# Notes on a minibinder for a DUF2059 protein

A glutamine at the end of a helix marked this site, its polar side chain standing beside a patch of leucine, isoleucine and alanine. It belonged to the target, a DUF2059 domain-containing protein from Bacteroidales. Structures were computed rather than measured, and each mutation's effect was likewise inferred from the predicted interface.

Target sequence: MKKIMIMVVLTLFVWVGTKAQTTAPATQPSKEYVETLKKMMQISGADLSFKMVIPQLFAAIKQQLPNIPATDLDAMQKEIEGTALDDLVTLLAPVYEKQLTKADLEEIIKFYETPIGKKLAATQPMIMSMQVAQQWGSYIALKVQKMLQDKSLLPMQ

Starting minibinder, 94 residues: SSMVDYLIAESEFYLRKMRDKIEEVRNNPKISEDVKERLVKNLEKTIRKTEEILEETKKAKDEGNDDISGLMDRFNAEAFQFFLLSPVVRIASN

Each design was made by mutating the template, meaning the best binder so far.

1. Valine 35 to asparagine, phenylalanine 80 to lysine and isoleucine 91 to asparagine together gave a predicted loss in affinity. In the template, Val35 on helix 2 had touched target Leu65, and Ile91 on helix 3 had rested against target Ile61, Leu65, Ala141 and Val144. Phe80 had no steady partner. The variant could not be placed reliably. Polar side chains probably suited that nonpolar patch poorly, though no single mutation could be blamed.

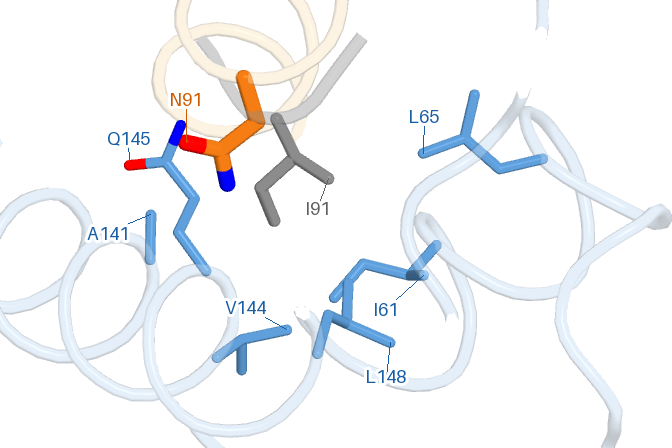
Isoleucine 91 (gray) to asparagine (orange), overlaid on the template's pose, with target residues including Ile61, Leu65, Ala141 and Val144 in blue. Each close-up shows one of several predicted models, with close polar atoms joined by dashes; the text goes by what most predictions agree on, which may be fewer bonds.

2. The modelled grip of the arginine 38 to histidine variant loosened. From helix 2, Arg38 had hydrogen-bonded to the backbone of target Gln64 and lain against that residue and Pro66. No dependable pose emerged with histidine, which may have been too short to reach the backbone.

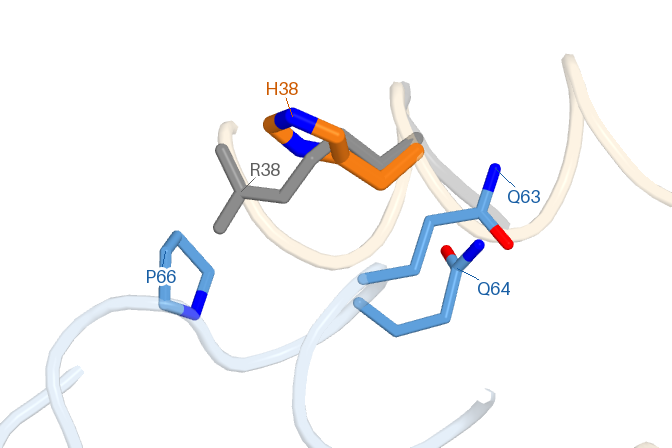
Arginine 38 to histidine, overlaid on the template's pose, beside target Gln63, Gln64 and Pro66.

3. For phenylalanine 80 to tyrosine, predicted binding was down. Phe80, on helix 3, had made no consistent target contact, and the variant's placement was uncertain, so the contacts did not explain the cost of the added hydroxyl.

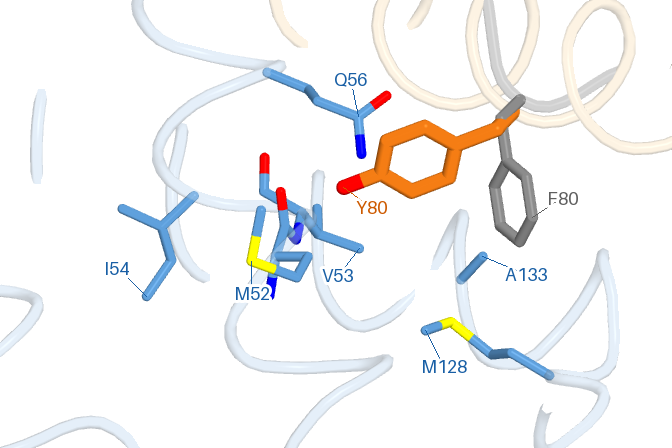
Phenylalanine 80 to tyrosine, overlaid on the template's pose, near target Met52, Val53 and Gln56.

4. Proline 87 to leucine brought a computed gain in affinity. Pro87, in helix 3, had touched target Leu57 and Gly137. Leucine kept these and reached Ala141, although binder Ile91 lost touch with target Leu65. The longer side chain plausibly filled space left by the target's small glycine and alanine, and removing proline may have steadied the helix. This design became the template.

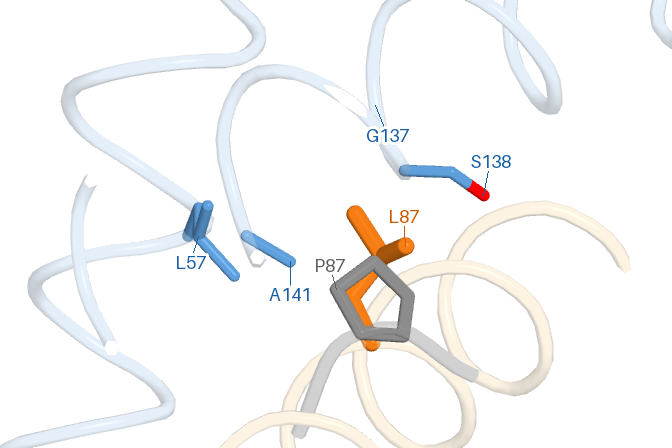
Proline 87 to leucine, with target Leu57, Gly137, Ser138 and Ala141.

5. With leucine 39 to phenylalanine, the predicted grip slackened. This helix 2 position kept its backbone hydrogen bond to target Gln64, but the ring did not reproduce leucine's packing against that residue, which may have accounted for the loss.

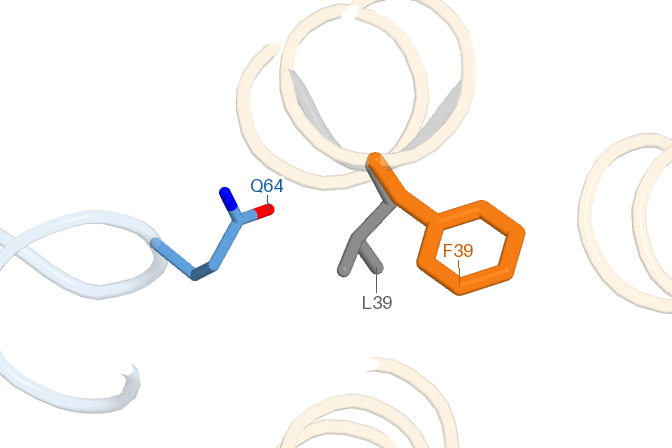
Leucine 39 to phenylalanine beside target Gln64, with the old binder overlaid on the new pose.

6. The call for arginine 38 to glutamate with arginine 90 to isoleucine was that expected binding fell sharply. Arg38 had hydrogen-bonded to the target's Gln64 backbone and touched Pro66, while Arg90, on helix 3, had hydrogen-bonded to target Ser138 and touched Leu142. Neither new side chain could donate such a bond, a possible reason why no convincing pose was found.

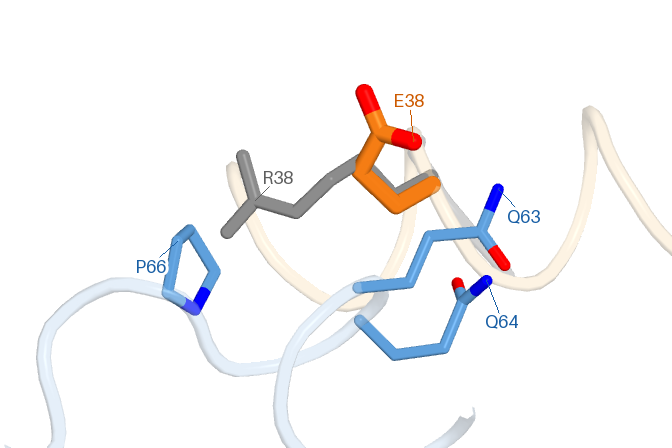
Arginine 38 to glutamate, overlaid on the template's pose, near target Gln63, Gln64 and Pro66.

7. Glutamate 37 to lysine with leucine 87 to alanine showed a loss in modelled affinity. Position 37, on helix 2, had no regular target partner in either form. Leu87 had met target Leu57, Gly137 and Ala141, whereas alanine only grazed Leu57. The binder shifted, losing the bond from its Leu39 backbone to target Gln64 and the contact of its Phe83 with target Ala133. Lost bulk at 87 seemed the likelier cause.

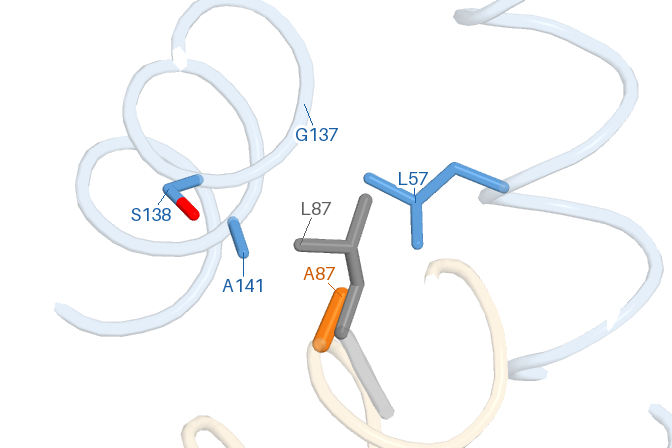
Leucine 87 to alanine, with target Leu57, Gly137, Ser138 and Ala141.

8. With lysine 17 to methionine and leucine 87 to valine, the computed grip neither tightened nor loosened appreciably. Position 17, on helix 1, made no lasting target contact before or after. Valine still met target Leu57, Gly137 and Ala141, suggesting that it was large enough, though the binder's Leu39 backbone lost its bond to target Gln64. The template was kept.

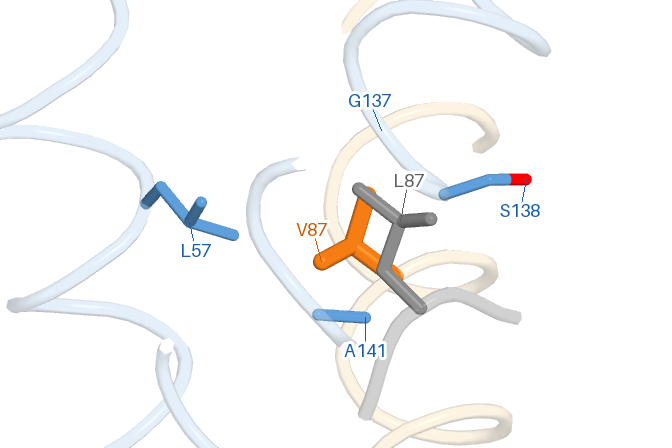
Leucine 87 to valine, with target Leu57, Gly137, Ser138 and Ala141.

9. For glutamate 10 to lysine with leucine 39 to phenylalanine, predicted binding was up. Phe39 again kept the backbone bond to target Gln64 and gave up the packing. Only Lys10, on helix 1, distinguished this design from design 5, so it made the difference in this background. Neither glutamate nor lysine there steadily touched the target, leaving the gain unexplained by contacts. Both mutations were carried forward.

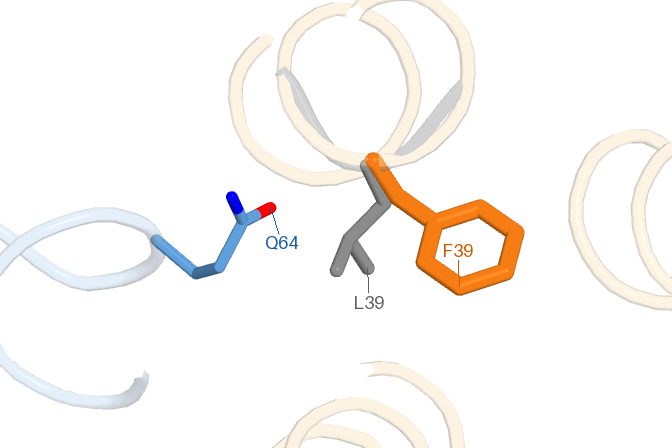
Leucine 39 to phenylalanine, beside target Gln64.

10. Arginine 90 to alanine produced a large loss in predicted affinity. The backbone hydrogen bond to target Gln145 survived, but the hydrogen bond and packing with target Ser138 disappeared, and binder Ile91 parted from target Leu57. Arginine's long reach and polar tip apparently helped anchor this end of helix 3.

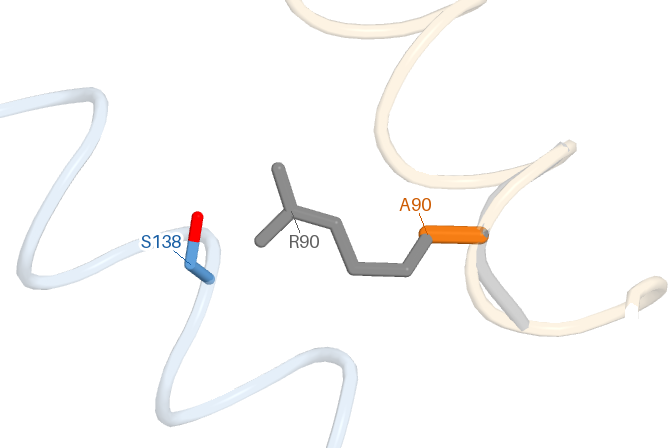
Arginine 90 to alanine, beside target Ser138.

11. With valine 35 to alanine, phenylalanine 80 to tyrosine and serine 86 to alanine, the modelled grip tightened. Phe80 had by now settled against target Val53 and Gln56; tyrosine left Val53 but stayed against Gln56 and hydrogen-bonded to it. Ala35 only brushed target Gln64 and Leu65, where valine had pressed on Leu65, and position 86 remained without a steady partner. Elsewhere, binder Phe39 traded its backbone bond to target Gln64 for packing, binder Asn42 hydrogen-bonded to that glutamine, and binder Phe83 met target Val53. Tyrosine alone had hurt in design 3, so any benefit from it probably depended on its surroundings. All three mutations entered the template.

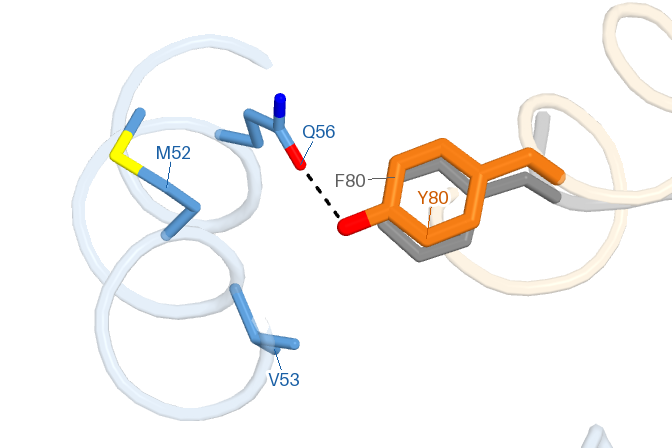
Phenylalanine 80 to tyrosine, with target Met52, Val53 and Gln56.

12. For leucine 84 to glycine, expected binding was far down. Leu84, on helix 3, had nestled against target Gln56 and Leu57, and the variant had no trustworthy pose. Glycine removed that side chain and may also have weakened the helix.

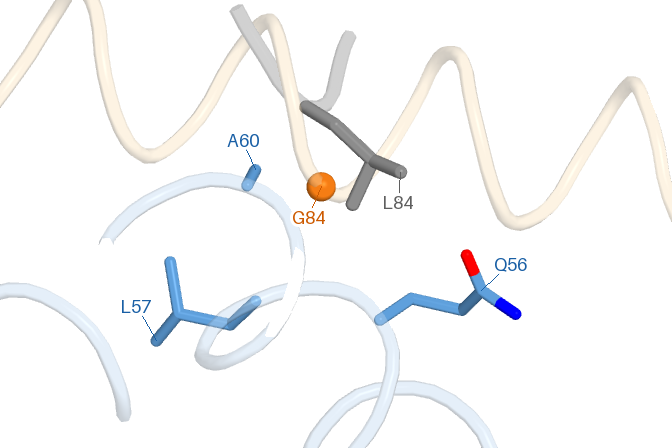
Leucine 84 to glycine, with target Gln56, Leu57 and Ala60.

13. Tyrosine 14 to isoleucine, alanine 79 to proline and isoleucine 91 to glutamate gave a steep loss in computed affinity. Tyr14 and Ala79 had only skimmed target Met130, while Ile91 had sat among target Leu57, Ile61, Ala141 and Val144. The variant could not be positioned with confidence. A charge in that nonpolar patch and a proline within helix 3 were both plausible causes.

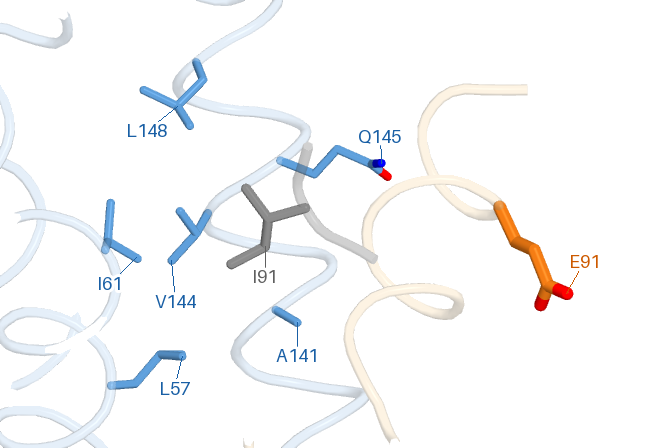
Isoleucine 91 to glutamate, overlaid on the template's pose, among target Leu57, Ile61, Ala141 and Val144.

14. The predicted grip of the alanine 35 to tyrosine variant loosened greatly. Alanine had lightly touched target Gln64 and Leu65, and tyrosine yielded no reliable pose. Since valine and alanine had both been accommodated, the ring was probably too bulky.

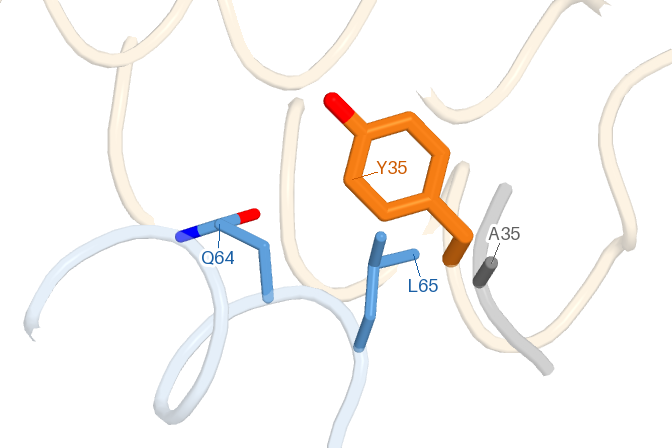
Alanine 35 to tyrosine, beside target Gln64 and Leu65.

15. For leucine 85 to phenylalanine, leucine 87 to isoleucine and serine 93 to glutamate, all on helix 3, modelled binding was sharply down. Phe85 scarcely reached target Gln64, where leucine had packed. Ile87 kept target Leu57 and Gly137 and added Ala141, while Glu93 replaced a faint contact with target Gln145 by a backbone hydrogen bond. The binder moved: its Tyr80 gained target Val53, but its Asn42 lost the bond to Gln64 and its Phe83 left Gln134. The new contacts apparently did not offset these losses, and the responsible mutation remained unclear.

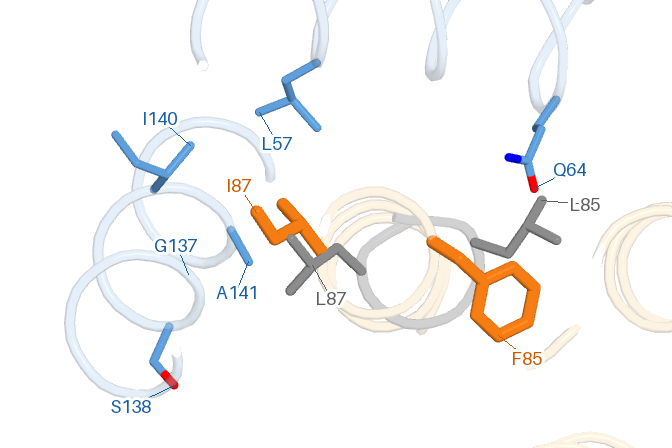
Leucine 87 to isoleucine and leucine 85 to phenylalanine, with target Leu57, Gln64, Gly137 and Ala141.

Design 11 was the best overall, with a confidently modelled interface and far better predicted binding than the start. It carried Lys10, Ala35, Phe39, Tyr80, Ala86 and Leu87.

Final sequence: SSMVDYLIAKSEFYLRKMRDKIEEVRNNPKISEDAKERFVKNLEKTIRKTEEILEETKKAKDEGNDDISGLMDRFNAEAYQFFLLALVVRIASN

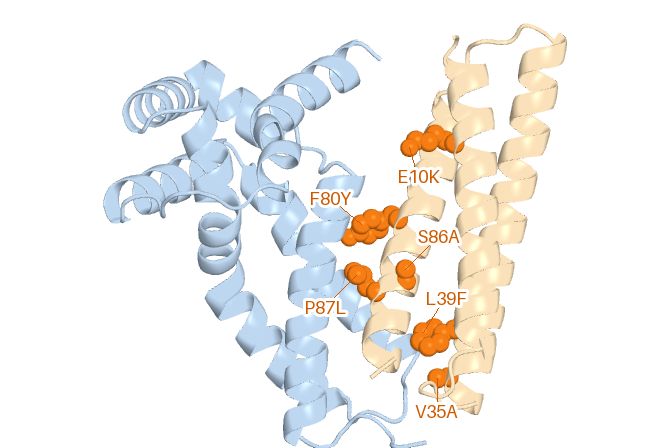
The whole final complex, with the target pale blue, the binder pale orange and side chains that differ from the start as orange spheres.

The predictions favored a nonpolar face on binder helix 3. Phe83 lay against target Val53, Ala133, Gln134 and Gly137, while Leu84, Val88, Ile91 and Ala92 covered the patch around target Leu57, Ile61, Leu65 and Val144. Position 87 suited a medium aliphatic side chain, leucine or perhaps valine, over target Gly137.

Around that core, they favored hydrogen-bonding side chains: binder Arg38 and Asn42 at target Gln64, Arg90 at target Ser138 and, in the final background, Tyr80 at target Gln56. Position 35 did best kept small, and Phe39 was favored only alongside Lys10. The predictions argued against shortening either arginine, stripping the side chain from 84 or putting a large ring at 35. Less certainly, because other mutations came with them, they also disfavored alanine at 87 and polar or charged residues at 91.